Antibody variants against a limonene-1,2-epoxide hydrolase domain protein

The binder, an antibody Fv, covers a surface of helices and loops on a limonene-1,2-epoxide hydrolase domain-containing protein from Actinomycetota. The helices offer methionines and other nonpolar side chains, while the loops carry prolines, glycines and charged groups. Every structure and outcome here comes from prediction, and none has been measured.

Target sequence: MSSPVDVVRHFCALMEQRDAEALRPLLAEGAVYQNVGMPAFTGPDAIVENMAAQFAMFPDAYAFEIVNLASDGSVVLTERLDYIQAPDGSKPAIPVMGTFVVDDEGRITRWTDYFDLNLIMKLMQGEDISALVPATA

Starting design: VH: EVQLVQSGAEVKKPGESLKISCKGSGYTFTKSAIGWVRQMPGKGLEWMGLIYPKNGHTEYSPSFQGQVTISADKSITTAYLQWSSLKASDTAMYYCARQPPVASGAYDSWGQGTLVTVSS VL: DIVMTQTPLSSPVTLGQPASISCRSSQSLKGFLGDLMLSWLQQRPGQPPRLLIYEASKRLSGVPDRFSGSGAGTDFTLKISRVEAEDVGVYYCMQGTARPNTFGGGTKVEIK

Co-folded model of the target and the binder:
């Protein structure tokens, strides 16, 4: 019914609601979420708990904006701008490449995000990263 | 040296307005949040809210939402806590504190406190 | 809201002996980068709070090395290896992970 692309677009759009339980229906029982360079989370309970914690950390801004998307069967590749609240109150965009695998039942089985962790560290230390990221347009 | 200097003690009557101040120095005022913390006589610490001076964005504890106004004037590196109509239950010590980016959510510098006494 | 539970409420200690204060959170205090967003404050009698420990275990510059913090996830401990007279006061844990930020109820350290 829903294509893998439709599932992934819906999943990313839900981030602005900052309601971790809204993500659960889109996650397969063995789903794996990983930010590369950090430990993985396996299963809907672990993933939802982690996302709830992330939303609580960024209570005013959290959003995934898809810039470009491509798919090959069950695999969906996204180029995104992920918005988070910075320690100075600004809402910078972080460029992220994310991959998803969607099963035949329309559920995400793998979600892997690639981003420069050094950018996040700089941002959390109060640095202006605007010169270090692609221009938005 | 980072310093937060608060305005002096206040003695007020119920229904009066009040605005107390917290002046920051020794750091870039717009790079850190300023939080406000209440300590009622003989009690612990209560987070009231904070402000990001860079853009004026405020966040309030649900317990204090609508009860106080937090503001800042970045041109004079000063944050404010304000009541439009004080109650006797507002009698407390009020602290401002700086939440810098590098302290992982900690408040690394605290003002000396402003004692607010509200009585008839 | 993240609930912070501190024990004991009061810790009378013989001068020169160790003190240990426990803080438990209702949720994990790990930040996005894995940093533990738990801090310890000291409030001496008649004084404002003072930051001692941030990130669960990192001493702020100028804090004596007799203060140490440890813990993971939801369970945290502040230790004073040898209590001195100047250590009298109330100690608070605080979480910076979620808004509203929340404090433990405090632990009074006093010389017996």
């Amino acid at each position: 019914m829903s294509s893998p692309v439709d599932v992934v677009r819906h999943f990313c759009a839900l981030m602005e609601q900052r309601d971790a339980e809204a993500l659960r229906p889109l996650l397969a029982e063995g789903a794996v979420y990983q930010n590369v360079g950090m430990p993985a989370f396996t299963g809907p309970d672990a993933i939802v708990e982690n996302m709830a914690a992330q939303f609580a950390m960024f209570p005013d801004a959290y959003a995934f904006e898809i810039v470009n998307l491509a798919s090959d069967g069950s695999v969906v590749l996204t180029e995104r701008l992920d918005y988070i609240q910075a320690p100075d109150g600004s809402k910078p965009a972080i460029p992220v490449m994310g991959t998803f695998v969607v099963d035949d039942e329309g559920r995400i089985t793998r979600w892997t995000d690639y981003f420069d962790l050094n950018l996040i560290m700089k941002l959390m230390q109060g640095e202006d990263i605007s010169a270090l990221v692609p221009a938005t347009a | 040296e980072v310093q937060l200097v608060q305005s002096g003690a206040e003695v007020k009557k119920p229904g009066e307005s009040l605005k107390i101040s917290c002046k920051g120095s020794g750091y870039t005022f717009t790079k850190s949040a300023i939080g406000w913390v209440r300590q009622m006589p003989g009690k612990g610490l209560e987070w009231m809210g904070l402000i990001y001076p860079k853009n004026g964005h405020t966040e309030y504890s649900p317990s204090f939402q609508g009860q106080v106004t937090i503001s800042a004037d970045k041109s004079i590196t000063t944050a404010y806590l304000q009541w439009s109509s004080l109650k006797a239950s507002d009698t407390a010590m009020y602290y401002c504190a700086r939440q810098p980016p590098v302290a992982s959510g900690a408040y690394d510098s605290w003002g000396q406190g402003t004692l607010v006494t509200v009585s008839s | 809201d993240i609930v912070m539970t501190q024990t004991p409420l009061s810790s009378p200690v013989t001068l020169g002996q160790p003190a240990s204060i426990s803080c438990r959170s209702s949720q994990s205090l790990k930040g996005f980068l894995g940093d533990l967003m738990l801090s310890w404050l000291q409030q001496r009698p008649g004084q404002p709070p003072r930051l001692l420990i941030y990130e669960a275990s990192k001493r702020l510059s100028g804090v004596p090395d007799r203060f140490s913090g440890s813990g993971a996830g939801t369970d945290f401990t502040l230790k004073i290896s040898r209590v001195e007279a100047e250590d009298v006061g109330v100690y608070y844990c605080m979480q910076g992970t979620a808004r509203p930020n929340t404090f433990g109820g405090g632990t009074k350290v006093e010389i017996k």

Numbering runs sequentially along each chain rather than by an antibody scheme. Binder residues are marked VH or VL, and unmarked residues are the target's. At the start, CDR-H2 meets the loops around D60 and D88, CDR-H3 lies against P87, Q125 and G126, and VL F32 and VL L33 cover the nonpolar patch around I120. Each design is made from, and compared with, the best so far, called the working design.

The first design changes P to L at VH position 101, in CDR-H3, and comes out behind in the prediction. The proline rests against P87, Q125 and G126, whereas the leucine variant cannot be placed reliably. A compact, rigid ring may suit this spot better. Proline stays.

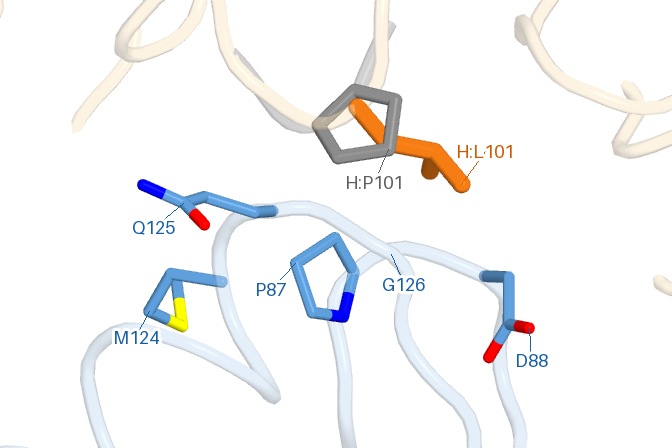
P to L at VH 101 near target P87, Q125 and G126, with the old side chain gray, the new one orange and target residues blue. These views use one predicted model apiece and draw its polar contacts as dashes; the text goes by what most predictions agree on, which may be fewer bonds.

Changing Y to I at VH position 52 and N to R at VH position 55, both in CDR-H2, puts the design behind in the prediction. The tyrosine lies along P87, D88 and G89, and the asparagine hydrogen-bonds to the G89 backbone. The variant's placement is uncertain, and the two effects cannot be separated. Neither change is kept.

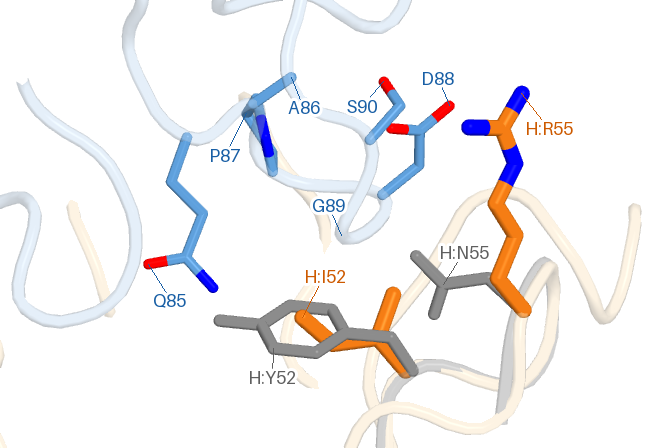
Y to I at VH 52 and N to R at VH 55, laid onto the earlier design's pose beside target P87, D88 and G89.

With K to D at VH position 54, in CDR-H2, the design comes out behind. The lysine forms a salt bridge with D88. No dependable model of the variant emerges, but an aspartate would plausibly turn that attraction into repulsion. Lysine remains.

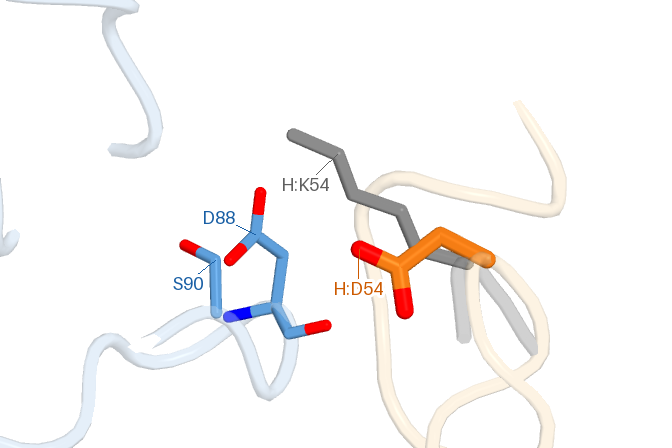
K to D at VH 54, laid onto the earlier design's pose beside target D88 and S90.

In CDR-L1, G to L at VL position 31 comes out behind in the prediction. The glycine only grazes M57, and the leucine's position is unresolved, so the contacts do not explain the result. The working design keeps glycine.

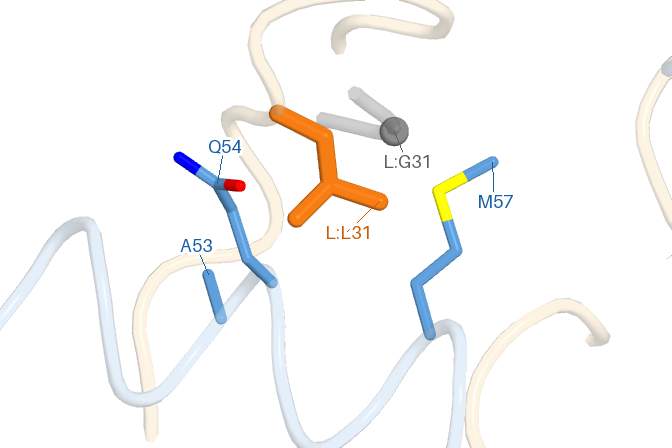
G to L at VL 31, with target A53, Q54 and M57.

In CDR-H2, H to E at VH position 57 comes out ahead in the prediction. The histidine touches D60 and hydrogen-bonds to it. The glutamate instead forms a salt bridge with K91, which seems to outweigh having its negative charge near D60. Elsewhere, VL F32 picks up M57 and VH E59 also sits near the like charge of D60, while VH Y52 loosens from P87 and VL T97 from M57. This becomes the working design.

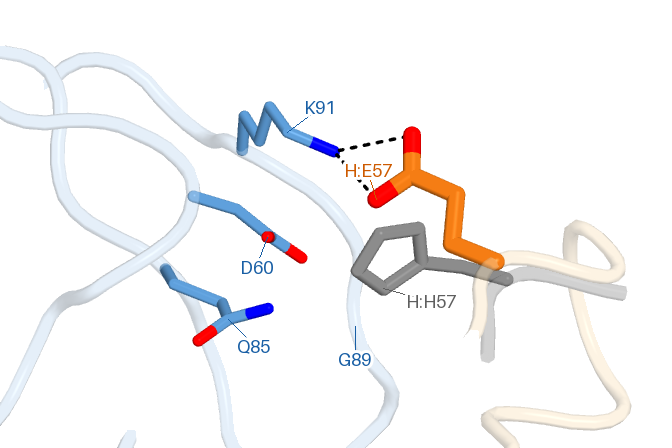
H to E at VH 57, with target D60 and K91.

The next design pairs K to Y at VH position 31, in CDR-H1, with K to R at VH position 54, and comes out far behind. VH K31 only brushes P87, D88 and G126, while VH K54 holds the salt bridge to D88. With no trustworthy structure for the variant, this design alone cannot show which change does the harm. Both are dropped.

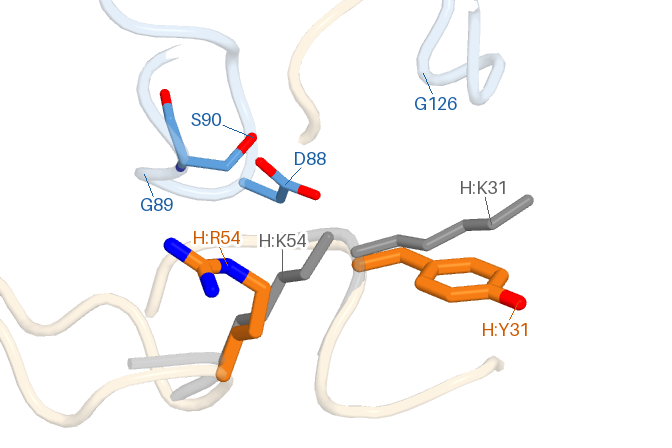
K to Y at VH 31 and K to R at VH 54, laid onto the earlier design's pose beside target D88, S90 and G126.

Changing T to F at VL position 97, in CDR-L3, puts the design far ahead in the prediction. The threonine hardly reaches A56 and M57, whereas the phenylalanine settles against A53 and M57. Its larger ring probably buries nonpolar helix surface that a short, polar side chain leaves open. VH Y52 also regains P87. The change is carried forward.

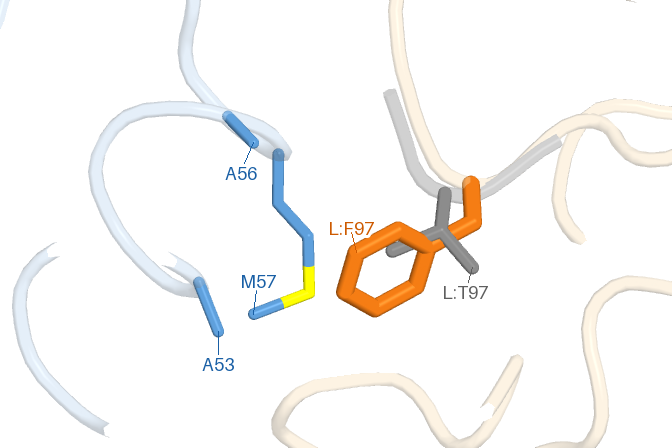
T to F at VL 97, with target A53, A56 and M57.

K to G at VH position 54 comes out far behind. Glycine has no side chain to replace the lysine's packing and charge pairing with D88, and it may also loosen the loop. That reading is an inference, since the variant has no reliable placement. Lysine is retained.

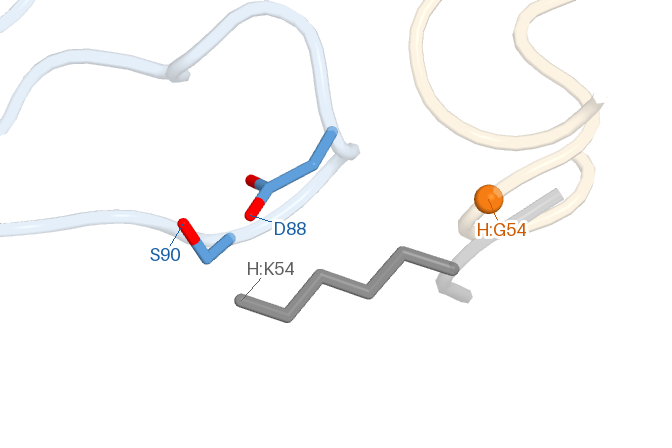
K to G at VH 54, with target D88 and S90.

A design with P to M at VH position 101 lands far behind in the prediction and is set aside. The model cannot say what replaces the proline's contacts with P87, Q125 and G126. Leucine and methionine are both nonpolar, which suggests that proline contributes shape or backbone restraint beyond hydrophobicity.

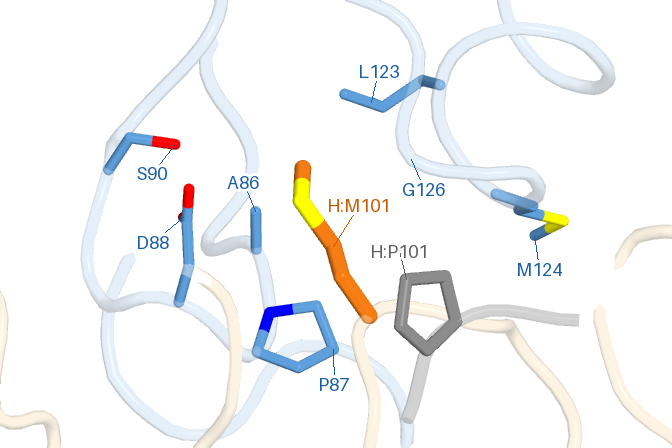
P to M at VH 101, with target P87, M124 and G126.

Together, E to T at VH position 59, in CDR-H2, and V to G at VH position 102, in CDR-H3, come out ahead. The glutamate skims P59, D60 and Q85, and the threonine skims only D60. The glycine gives up the valine's contact with Q125 but preserves the hydrogen bond between its backbone and that of M124. Meanwhile, VL R99 gains a salt bridge with D60, perhaps helped by the removal of a nearby negative charge. Neither change can be credited alone, and both enter the working design.

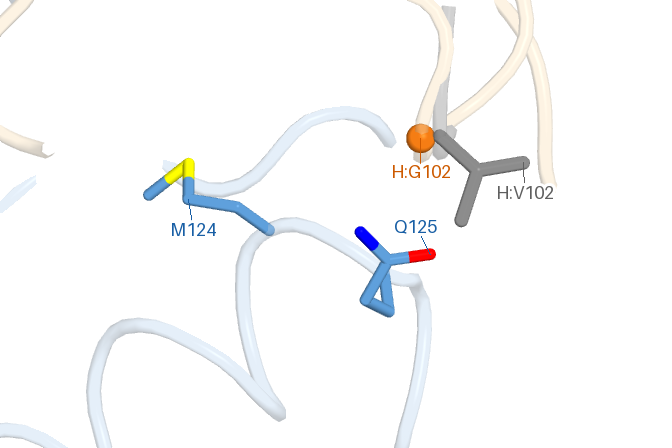
V to G at VH 102, with target M124 and Q125.

Made on its own, Y to I at VH position 52 comes out behind in the prediction. The tyrosine now hydrogen-bonds to Q85 and lies across Q85, P87, D88 and G89, while isoleucine reaches only G89. The broad ring and its hydroxyl appear to fit this loop better, and tyrosine stays.

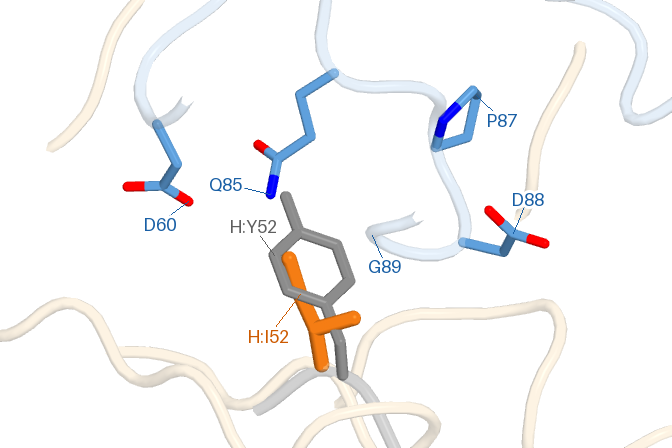
Y to I at VH 52, with target Q85, P87, D88 and G89.

The single change K to R at VH position 54 comes out about level. Arginine preserves the packing and salt bridge with D88 and also touches S90, so positive charge seems to be what counts. This points to the tyrosine at VH 31 as the likelier problem in the earlier pair, although the working design has since changed. Lysine is kept.

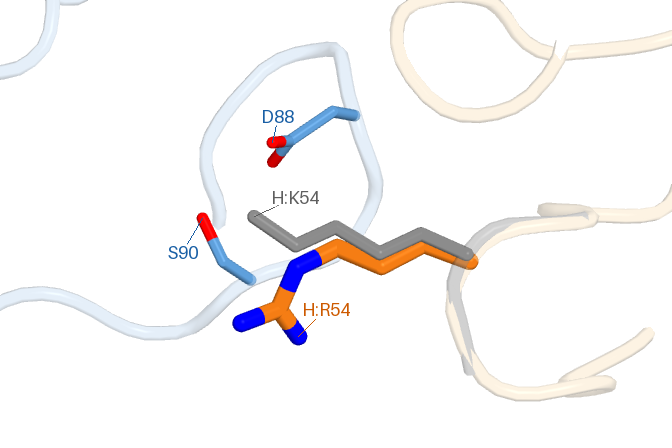
K to R at VH 54, with target D88 and S90.

G to F at VL position 31 leaves the design behind in the prediction. Where glycine scarcely meets M57, the ring presses against M57, F58 and M124. However, VL F32 loses Q54 and VL L33 loses M124, so the added bulk seems to gain its contacts at its neighbours' expense. The change is discarded.

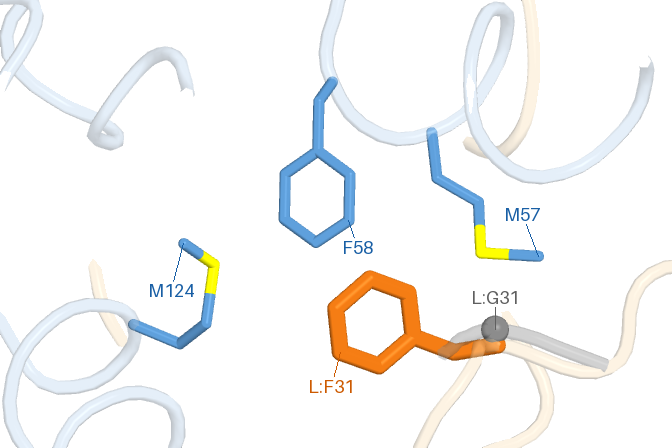
G to F at VL 31, with target M57, F58 and M124.

With E to D at VH position 57, the prediction is roughly even. The shorter acid still pairs with K91 and is no longer close to D60, which suggests that the nearby like charge costs little. Glutamate remains in the working design.

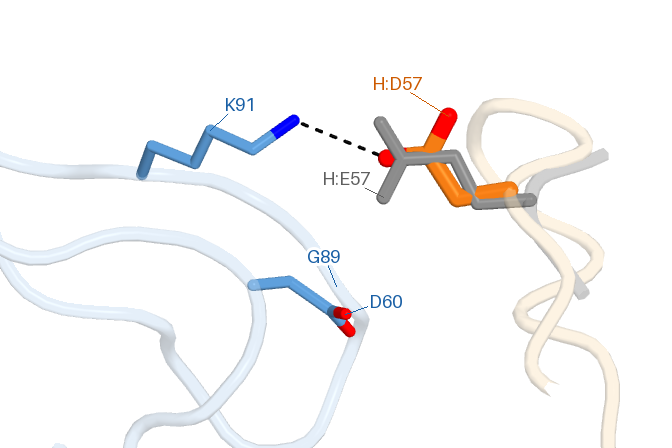
E to D at VH 57, with target D60, G89 and K91.

In CDR-H3, Q to R at VH position 99 comes out about level. Neither side chain makes lasting contact with the target, consistent with the lack of effect. Glutamine stays.

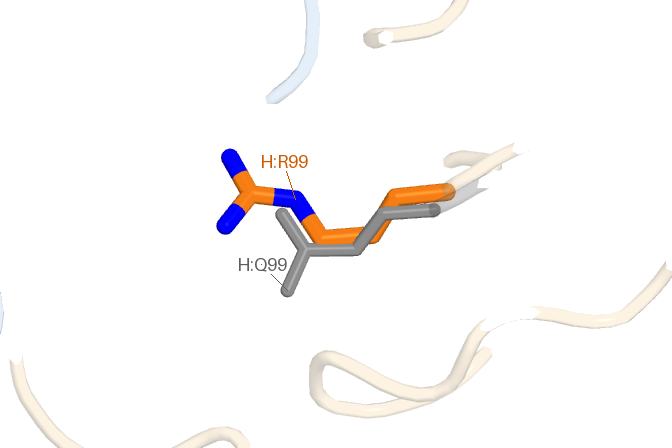
Q to R at VH 99, with no target residue close enough to draw.

Changing G to Y at VL position 31 puts the design far behind in the prediction. Tyrosine turns the glycine's faint touch on M57 into packing against M57 and F58, and VH T59 gains a hydrogen bond to D60. Yet VL F32 loses M57 and F115, and VL L33 loses I120. Leucine, phenylalanine and tyrosine all trail glycine here, plausibly because bulk disturbs how CDR-L1 sits. Glycine is retained.

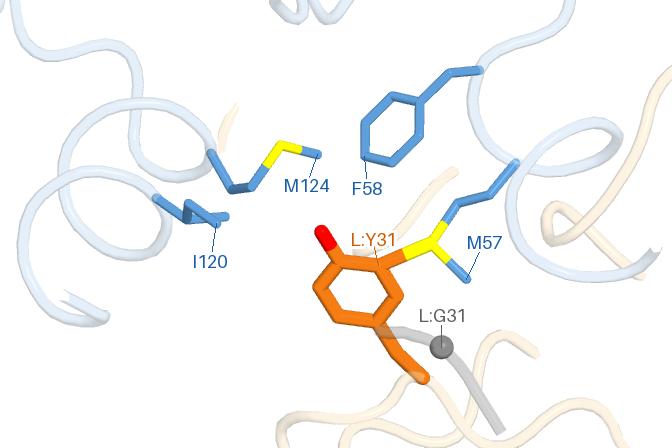
G to Y at VL 31, with target M57, F58, I120 and M124.

The best design overall carries H to E at VH 57, E to T at VH 59, V to G at VH 102 and T to F at VL 97. It comes out far ahead of the start in the prediction, with a confidently modelled interface.

Final design: VH: EVQLVQSGAEVKKPGESLKISCKGSGYTFTKSAIGWVRQMPGKGLEWMGLIYPKNGETTYSPSFQGQVTISADKSITTAYLQWSSLKASDTAMYYCARQPPGASGAYDSWGQGTLVTVSS VL: DIVMTQTPLSSPVTLGQPASISCRSSQSLKGFLGDLMLSWLQQRPGQPPRLLIYEASKRLSGVPDRFSGSGAGTDFTLKISRVEAEDVGVYYCMQGFARPNTFGGGTKVEIK

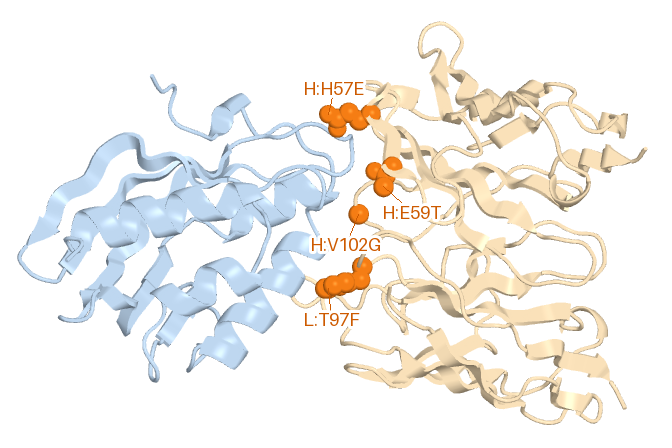
The whole final complex, with the target pale blue, the binder pale orange and side chains that differ from the start as orange spheres.

On this target's helices, the predictions favor large nonpolar side chains: VL F97 against A53 and M57, VL F32 among M38, Q54, M57, F115 and I120, and VL L33 against L117, I120, M121 and M124. They favor glycine beside these at VL 31, where bulky residues are best avoided even when they add contacts.

On the loops, the predictions favor matched charges: lysine or arginine at VH 54 for D88, and glutamate or aspartate at VH 57 for K91. They prefer tyrosine at VH 52 along Q85 to G89, and proline at VH 101 between P87 and Q125. VH T59 and VH G102 are favored as a pair, in a model where VL R99 meets D60 and the target's backbone hydrogen-bonds to VH N55 and VH G102. The changes they count against include reversing or removing the charge at VH 54, trading the ring at VH 52 for isoleucine, and replacing the proline at VH 101 with a longer, flexible side chain.